# An antibody Fv against a DUF6968 domain-containing protein

The target, a DUF6968 domain-containing protein from Alphaproteobacteria: MGTLCVERDIYCRRAGAWAKGNISVYQPFQDLKFDEKGDTWRCDISIEWQDFSCRKNHYGSNGYQALELALRLVPSLIAATDDFHKRNLALYSGDVILDSASLREFFHARLIGDV

The starting Fv, heavy and light variable domains: VH: EVQLQQSGPELVQPGASVKISCKTSGYTLTDYPMHWVKQSHGKSLEWIGGILPVIGKTSYKQSFKDKATLTVDKSSSTAYMELNSLTSEDSAVYYCATDDGEYWGQGTLVTVSA VL: DILLTQSPAILSVSPGERVSFSCRASQSVSYYLHWFQQRINGSPRLLIEYATFLESGIPSRFSGSGSGTDFTLTINSVESEDIADYYCQQDNKAPLTFGSGTKLEIK

The two are predicted to dock like this:
């Protein structure tokens, strides 16, 4: 996955117990498979808790754009999980349950059904 | 769930062209690359090229730059590969695949008969 | 171009044995090396991404290791369904390249 750029905690509940997971966004890098000129950028994402793991990325025309689009992808990835729909995710151990409202508030998310 | 459905087998004469389609569902062709791979009978896999429309990039292995042309039709969510000036050396199974390699089409057999 | 050399070309083993597949790159690919399985008449199937990450739905008897130029795929206890060709592939830079493959046979 390369060099870590930013990360934050996320918590997932199993059998009434919360455990710490992680959201990691890695430093954008020039992806050489598409561009001899080196102006194709890629930003990698890793999201993990207990028995869940998701590795995704986003491309951009520069490092800024790749990072910005990767950050905007994170809430969509969370919202697509089963644990999100079952209300098993929180920002802190059992404190702020992640749902559509809190994703919009804390991640500035645009979700399915938003304009 | 991502699904890649390729067009059916092709039997063609030398010198002809063929255009293979790869219809996608659940994969955003405008944002993510589509790759194409050749496999001659009993041989290893050979990358032909990849296309990433969002930034206007197409990459080809040097040996395929004059042989293959990759395109994408956003409205039908379909990627295409055209092979021109076919010879018996082009007889193979051709695959489309997602950038992460997790999803592959079923393959398209191209047979160039003398 | 980055050449991927797979050895041996053929592995012939008994059910339950531990088997390892070798892939060596002609220059560093960092961890941008992936392992695929291809059964007869099938499409390639991703087993391991980024050298070590087991894909969802792949049995835990499969594992990957290595970085840079030397990579290994291991099947801890071979089963009859594992009869296939195995390929390594790099996407560190274009052109993307595959190894020549290792065929797994059951004695």
């Amino acid at each position: 996955m390369g060099t870590l750029c930013v990360e934050r905690d996320i918590y997932c509940r199993r059998a009434g117990a919360w455990a710490k997971g992680n959201i990691s966004v890695y430093q954008p890098f020039q992806d050489l498979k598409f561009d001899e000129k080196g102006d194709t950028w890629r930003c990698d994402i890793s999201i993990e808790w207990q028995d869940f793991s998701c590795r995704k990325n986003h491309y951009g025309s520069n490092g800024y754009q790749a990072l910005e689009l990767a950050l905007r992808l994170v809430p969509s990835l969370i919202a697509a999980t089963d644990d999100f729909h079952k209300r098993n995710l929180a920002l802190y151990s059992g404190d702020v349950i992640l749902d559509s409202a809190s994703l919009r508030e804390f991640f500035h998310a645009r979700l399915i059904g938003d304009v | 769930e991502v699904q890649l459905q390729q067009s059916g087998p092709e039997l063609v004469q030398p010198g002809a062209s063929v255009k293979i389609s790869c219809k996608t569902s659940g994969y955003t062709l405008t944002d993510y690359p589509m790759h194409w791979v050749k496999q001659s009978h009993g041989k290893s896999l050979e990358w032909i090229g990849g296309i990433l429309p969002v930034i206007g990039k197409t990459s080809y292995k040097q040996s395929f730059k004059d042989k293959a042309t990759l395109t994408v039709d956003k409205s039908s969510s379909t990627a295409y590969m055209e092979l021109n000036s076919l010879t018996s050396e082009d007889s193979a199974v051709y695959y489309c695949a997602t950038d992460d390699g997790e999803y592959w089409g079923q393959g398209t057999l191209v047979t160039v008969s003398a | 171009d980055i050449l991927l050399t797979q050895s041996p070309a053929i592995l012939s083993v008994s059910p339950g044995e531990r088997v390892s597949f070798s892939c060596r790159a002609s220059q560093s690919v960092s961890y941008y090396l992936h392992w695929f399985q291809q059964r007869i008449n099938g499409s390639p199937r991703l087993l391991i991404e980024y050298a070590t990450f087991l894909e969802s739905g792949i049995p835990s008897r499969f594992s990957g290791s290595g970085s840079g130029t030397d990579f290994t795929l291991t099947i801890n206890s071979v089963e009859s369904e594992d009869i296939a060709d195995y390929y390594c592939q790099q996407d560190n830079k274009a052109p993307l390249t595959f190894g020549s493959g290792t065929k797994l046979e059951i004695k």

The site took in a target loop bearing Leu32, Lys33 and Phe34, a strand from Arg55 to Gly60, and nearby helical residues such as Leu73. At the start, the heavy chain packed against target Phe34 and Tyr59, both chains met target Lys33, and the light chain also reached target Arg55 and the N-terminus. Numbering is sequential along each chain.

Every structure and binding outcome here came from computation rather than experiment.

## Heavy L52S and S59D

Introducing heavy L52S and S59D was predicted to lower binding sharply. Heavy Leu52 had packed on target Phe34 and Tyr59, while heavy Ser59 had touched Phe34 and hydrogen-bonded to the target Lys33 backbone. The variant could not be placed reliably. Removing hydrophobic bulk and adding charge beside an aromatic patch could each have hurt.

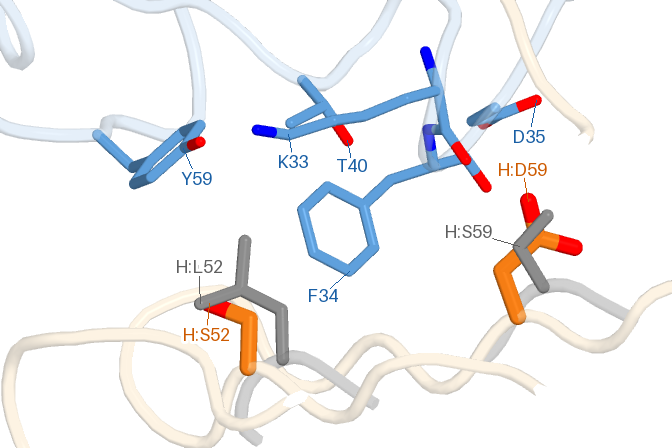
Heavy L52S and S59D near target Lys33, Phe34 and Tyr59, with old side chains gray, new ones orange and target residues blue. These views use one predicted model apiece and draw its polar contacts as dashes; some don't hold up in repeat predictions, and the text doesn't count them.

## Heavy K57Y

Heavy K57Y rendered the binder less potent in the prediction. Heavy Lys57 had formed a salt bridge with target Asp39, which tyrosine cannot do. That loss was a plausible cause, although no trustworthy model of the complex emerged.

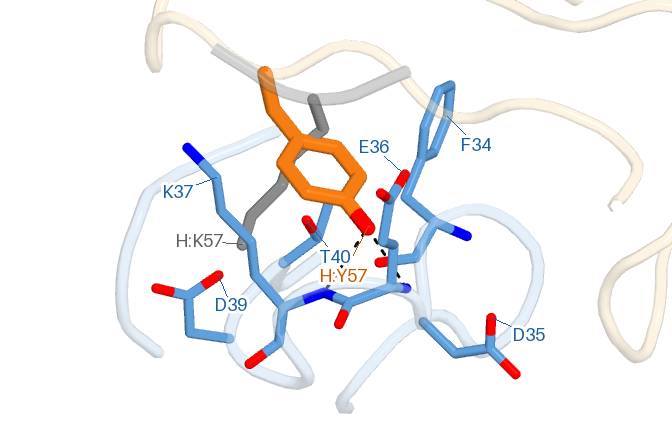
Heavy K57Y beside target Asp35, Glu36 and Asp39.

## Heavy Y32F

Predicted affinity for the heavy Y32F variant went up. The tyrosine had only grazed target Asn57, His58 and Leu73, whereas phenylalanine packed against His58, Leu73 and Ile112. Without its hydroxyl, the ring probably settled more easily onto this largely nonpolar surface. Light Ala94 also gained a backbone-to-backbone hydrogen bond with target Leu32. This variant became the current lead.

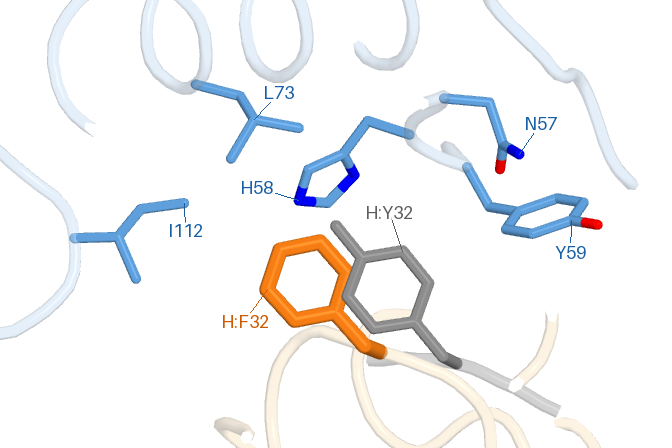
Heavy Y32F with target His58, Leu73 and Ile112.

## Light A94L

Introducing light A94L lowered predicted binding substantially. Leucine kept alanine's packing on target Lys33 and added packing on Leu32, but the backbone hydrogen bond to Leu32 disappeared, as did the contact between light Lys93 and that residue. I suspect the larger side chain disturbed the close fit of the two loops.

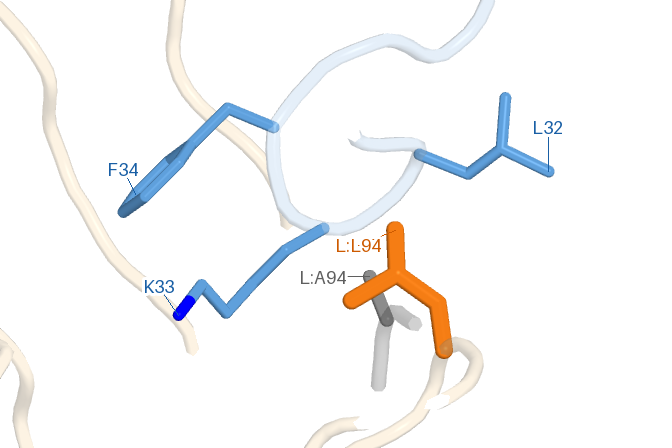
Light A94L against target Leu32, Lys33 and Phe34.

## Heavy S59D

On its own, heavy S59D left the binder less potent in the model. Aspartate still packed on target Phe34 but lost serine's hydrogen bond to the target Lys33 backbone. Its negative charge may also have been unwelcome near target Asp35 and Glu36.

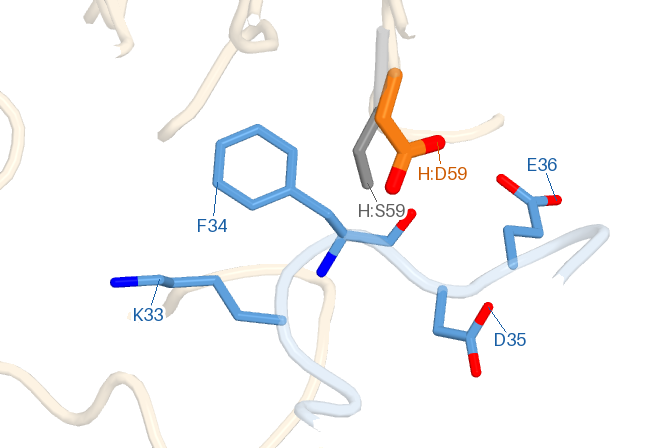
Heavy S59D near target Lys33, Phe34, Asp35 and Glu36.

## Heavy T28M and D99W

Predicted affinity for the heavy T28M and D99W variant fell steeply, and its position on the target was uncertain. Heavy Thr28 had merely brushed target Ile112. Heavy Asp99 had salt-bridged target Lys33 and both packed on and hydrogen-bonded to target Tyr59. Replacing that acid with a bulky indole seemed the likelier culprit, but neither substitution was tested alone.

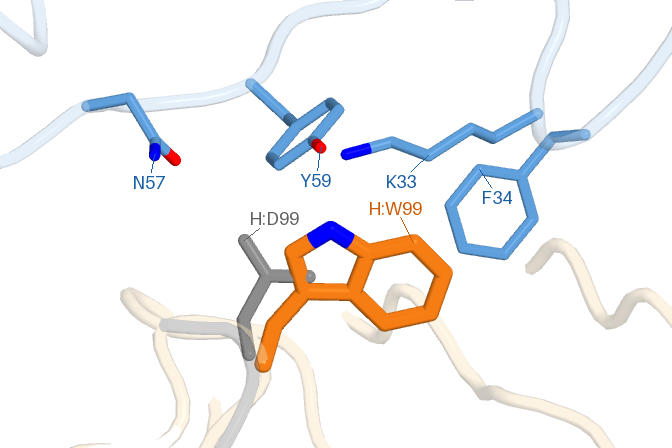
Heavy D99W with target Lys33, Phe34 and Tyr59.

## Heavy H35Y

Introducing heavy H35Y was computed to weaken binding greatly. Histidine had packed on target Phe34, and with tyrosine no dependable binding geometry was found. The longer side chain may have crowded the space that Phe34 occupied.

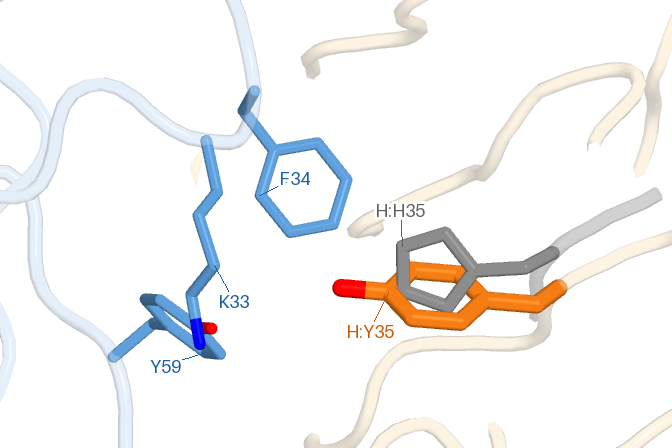
Heavy H35Y beside target Lys33, Phe34 and Tyr59.

## Heavy L52Y

Heavy L52Y rendered the binder far less potent by prediction, again without a reliable placement. Leucine had lain against both target Phe34 and Tyr59, and a rigid phenol was probably too large for that spot.

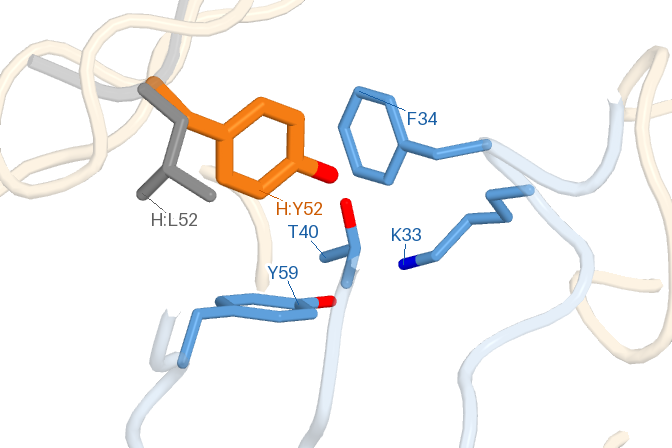
Heavy L52Y near target Phe34 and Tyr59.

## Heavy D100K

Predicted affinity for the heavy D100K variant rose. Aspartate had formed a salt bridge with target Lys56; lysine instead hydrogen-bonded to the target Arg55 backbone. Heavy Lys57 gained packing on target Asp35, while heavy Asp99 lost its packing on target Tyr59. Lysine's reach may have helped, but the contacts did not fully explain why a positive charge did better beside two basic residues. The variant, which retained Y32F, became the current lead.

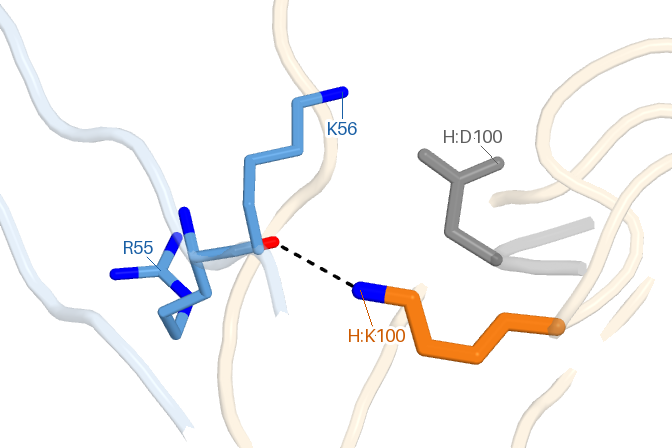
Heavy D100K with target Arg55 and Lys56.

## Heavy I51Y and light F53A

Introducing heavy I51Y with light F53A reduced predicted binding. Heavy position 51 only skimmed target Phe34 with either side chain. Light Ala53 still touched target Arg55, though a methyl group offers arginine much less surface than a phenyl ring does. Heavy Val54 and Asp99 gained packing on target Tyr59, and heavy Lys57 lost it on target Asp35. The two substitutions' effects could not be separated.

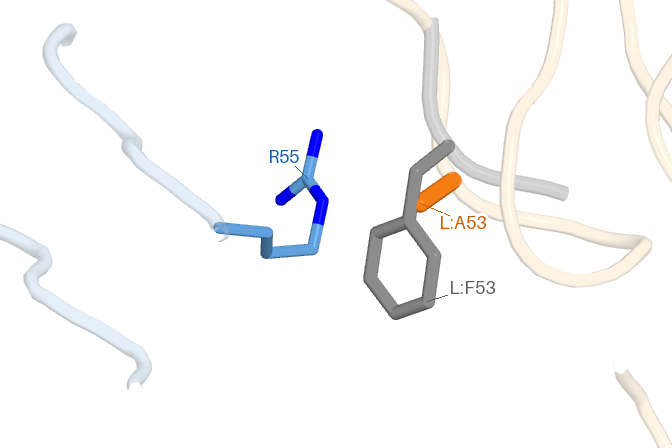
Light F53A beside target Arg55.

## Light A94L in the D100K background

Light A94L rendered this lead less potent in the prediction too. Both alanine and leucine packed on target Lys33, and the contact changes lay in the heavy chain. Heavy Phe32 moved from target His58 to Lys56, heavy Asp31 reached target Leu73, and heavy Val54 met target His58. Heavy Ile55 left target Thr40, and heavy Asp99 lost its hydrogen bond to target Tyr59. Extra bulk at light position 94 may have nudged the whole Fv.

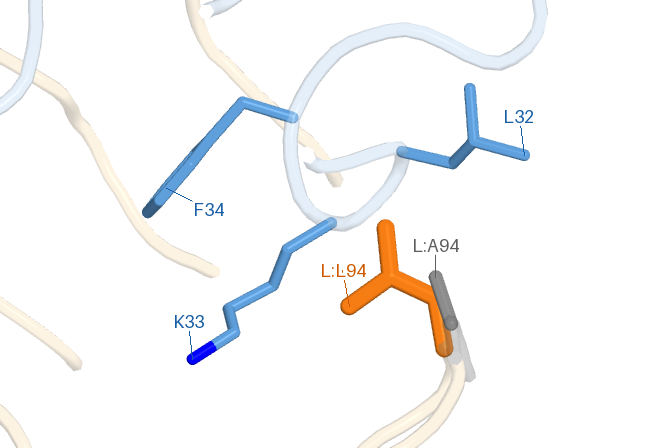
Light A94L with target Leu32, Lys33 and Phe34.

## Heavy L52I and light N92K

Predicted affinity for the heavy L52I and light N92K variant went up. Isoleucine preserved leucine's packing on target Phe34 and Tyr59. Light Asn92 had made no persistent contact, and lysine only brushed target Leu32 and Lys33.

Heavy Asp31, Phe32, Val54 and Ile55 shifted as they had in the preceding variant, and heavy Ser59 lost its hydrogen bond to the target backbone. Since similar shifts had just accompanied a predicted loss, they did not explain the gain, and neither substitution could be credited alone. Both were carried into the current lead.

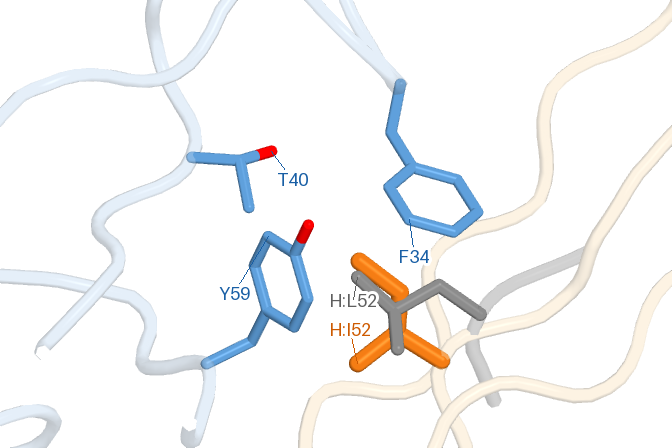
Heavy L52I against target Phe34 and Tyr59.

## Heavy I55V and light D91A

Introducing heavy I55V with light D91A lowered modelled binding. Valine kept isoleucine's packing on target Gly60 and Ser61. Light Asp91 had packed on and salt-bridged target Lys33, which alanine hardly reached. Heavy Val54 gained target Tyr59, but heavy Asp31, heavy Phe32 and light Tyr50 lost packing on target Leu73, Lys56 and Arg55, respectively. The missing salt bridge was my main suspect, though the pairing left that open.

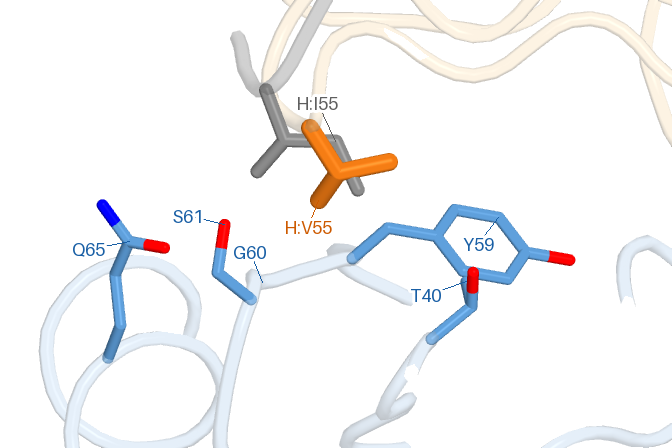
Heavy I55V near target Thr40, Gly60 and Ser61.

## Heavy E102L

Heavy E102L was predicted to render the binder much less potent. Glutamate had salt-bridged target Lys56, and leucine scarcely touched it. Heavy Lys100 and light Ala94 lost their hydrogen bonds to the target backbone, and light Asp91 lost packing on target Lys33. Heavy Ser59 and light Ala94 regained contact with Lys33, evidently too little to compensate. Losing the charge pair may have unsettled the wider interface.

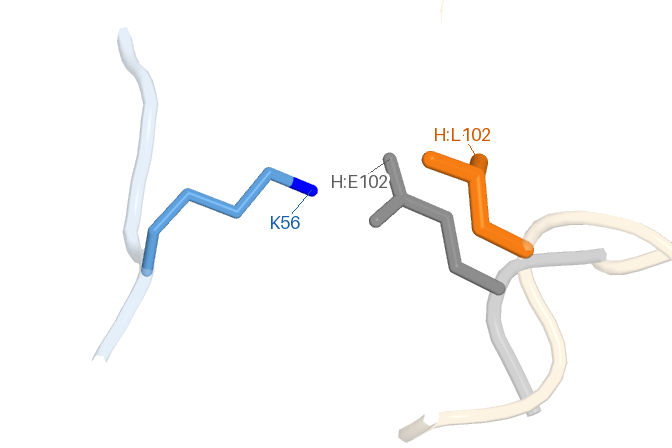
Heavy E102L beside target Lys56.

## Heavy I55Q

Predicted affinity for the heavy I55Q variant went down. Glutamine touched target Gly60 but no longer Ser61. Heavy Phe32 returned from target Lys56 to His58, and heavy Asp31 and Val54 lost their packing, although heavy Ser59 recovered its hydrogen bond and light Tyr31 packed on target Met1. A flexible, polar side chain probably covered this surface less well than isoleucine.

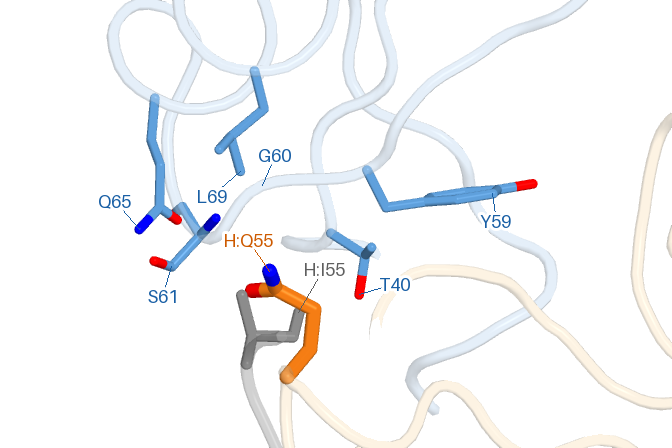
Heavy I55Q with target Thr40, Gly60 and Ser61.

## Heavy E102A

Introducing heavy E102A lowered predicted binding. The salt bridge to target Lys56 gave way to a marginal contact, and the only other change was light Tyr31 packing on target Met1. With both alanine and leucine faring worse than glutamate, the charge appeared to matter. Leucine's bulk may explain its larger penalty.

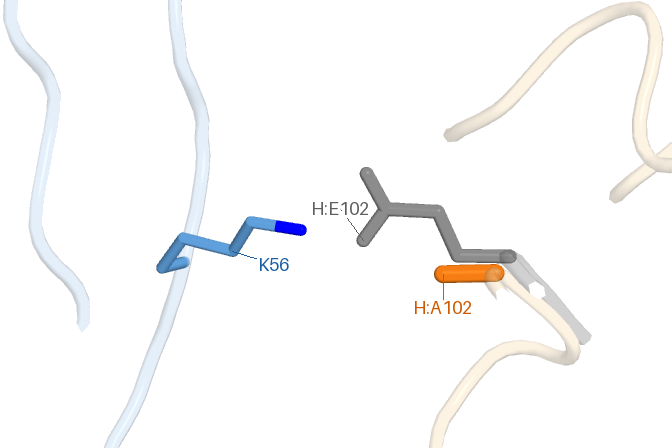
Heavy E102A beside target Lys56.

## Light E55M

Light E55M rendered the binder neither appreciably more nor less potent in the model. Neither glutamate nor methionine made lasting contact with the target, which probably explains the indifference. Light Tyr31 again picked up target Met1, and the current lead stayed as it was.

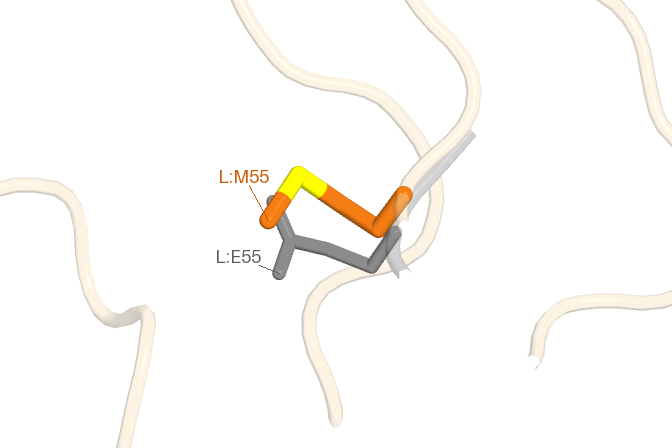
Light E55M, with no target residue near enough to be drawn.

## Light L96Y

Predicted affinity for the light L96Y variant dropped sharply. Leucine had packed on target Lys33, whereas tyrosine only grazed Lys33 and Phe34. Light Asp91 gained a backbone hydrogen bond to Lys33, but heavy Asp99 lost its salt bridge to it. Heavy Pro33 left target Phe34, and light Ala94 lost its hydrogen bond to target Leu32. The ring seemed to displace the target loop from its seat between the chains.

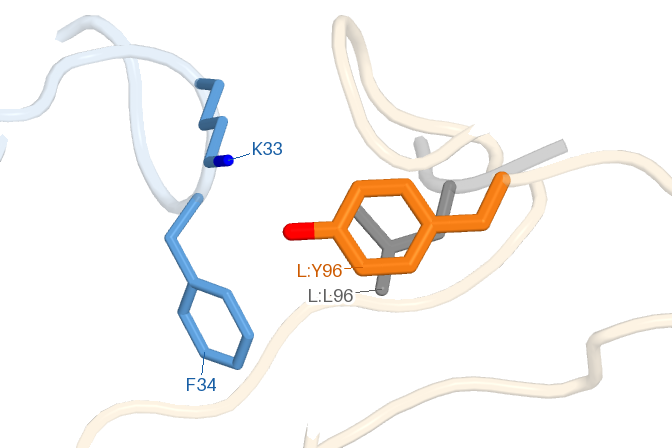
Light L96Y with target Lys33 and Phe34.

## What this target wants from a binder

The best design carried heavy Y32F, L52I and D100K with light N92K. Its predicted binding was far better than that of the starting Fv, and its modelled interface was moderately confident.

Its sequence: VH: EVQLQQSGPELVQPGASVKISCKTSGYTLTDFPMHWVKQSHGKSLEWIGGIIPVIGKTSYKQSFKDKATLTVDKSSSTAYMELNSLTSEDSAVYYCATDKGEYWGQGTLVTVSA VL: DILLTQSPAILSVSPGERVSFSCRASQSVSYYLHWFQQRINGSPRLLIEYATFLESGIPSRFSGSGSGTDFTLTINSVESEDIADYYCQQDKKAPLTFGSGTKLEIK

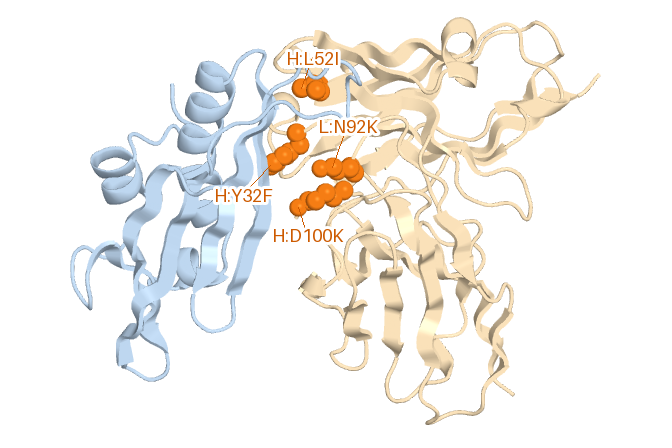
The final complex, with the target pale blue, the binder pale orange and side chains that differ from the start as orange spheres.

The predictions favored a snug fit around target Lys33 and Phe34. Lys33 was held by acids at heavy 99 and light 91, although each was changed only alongside another substitution, and by leucine at light 96. Phe34 lay against heavy Pro33, His35, Ser59 and a medium-sized aliphatic residue at heavy 52, which also met target Tyr59. Alanine at light 94 allowed backbone pairing with target Leu32.

Along the target strand, the models preferred an acid at heavy 102 for Lys56, lysine at heavy 100 for the Arg55 backbone, and isoleucine at heavy 55 over Gly60 and Ser61. Light Glu49, Tyr50 and Phe53 surrounded Arg55. Elsewhere, they favored phenylalanine at heavy 32 against target Leu73, and lysine at heavy 57 facing the acidic stretch around target Asp35.

The predictions argued against stripping those charges, placing an acid at heavy 59, or adding bulk around the target loop, whether tyrosine at heavy 35, heavy 52 or light 96, or leucine at light 94.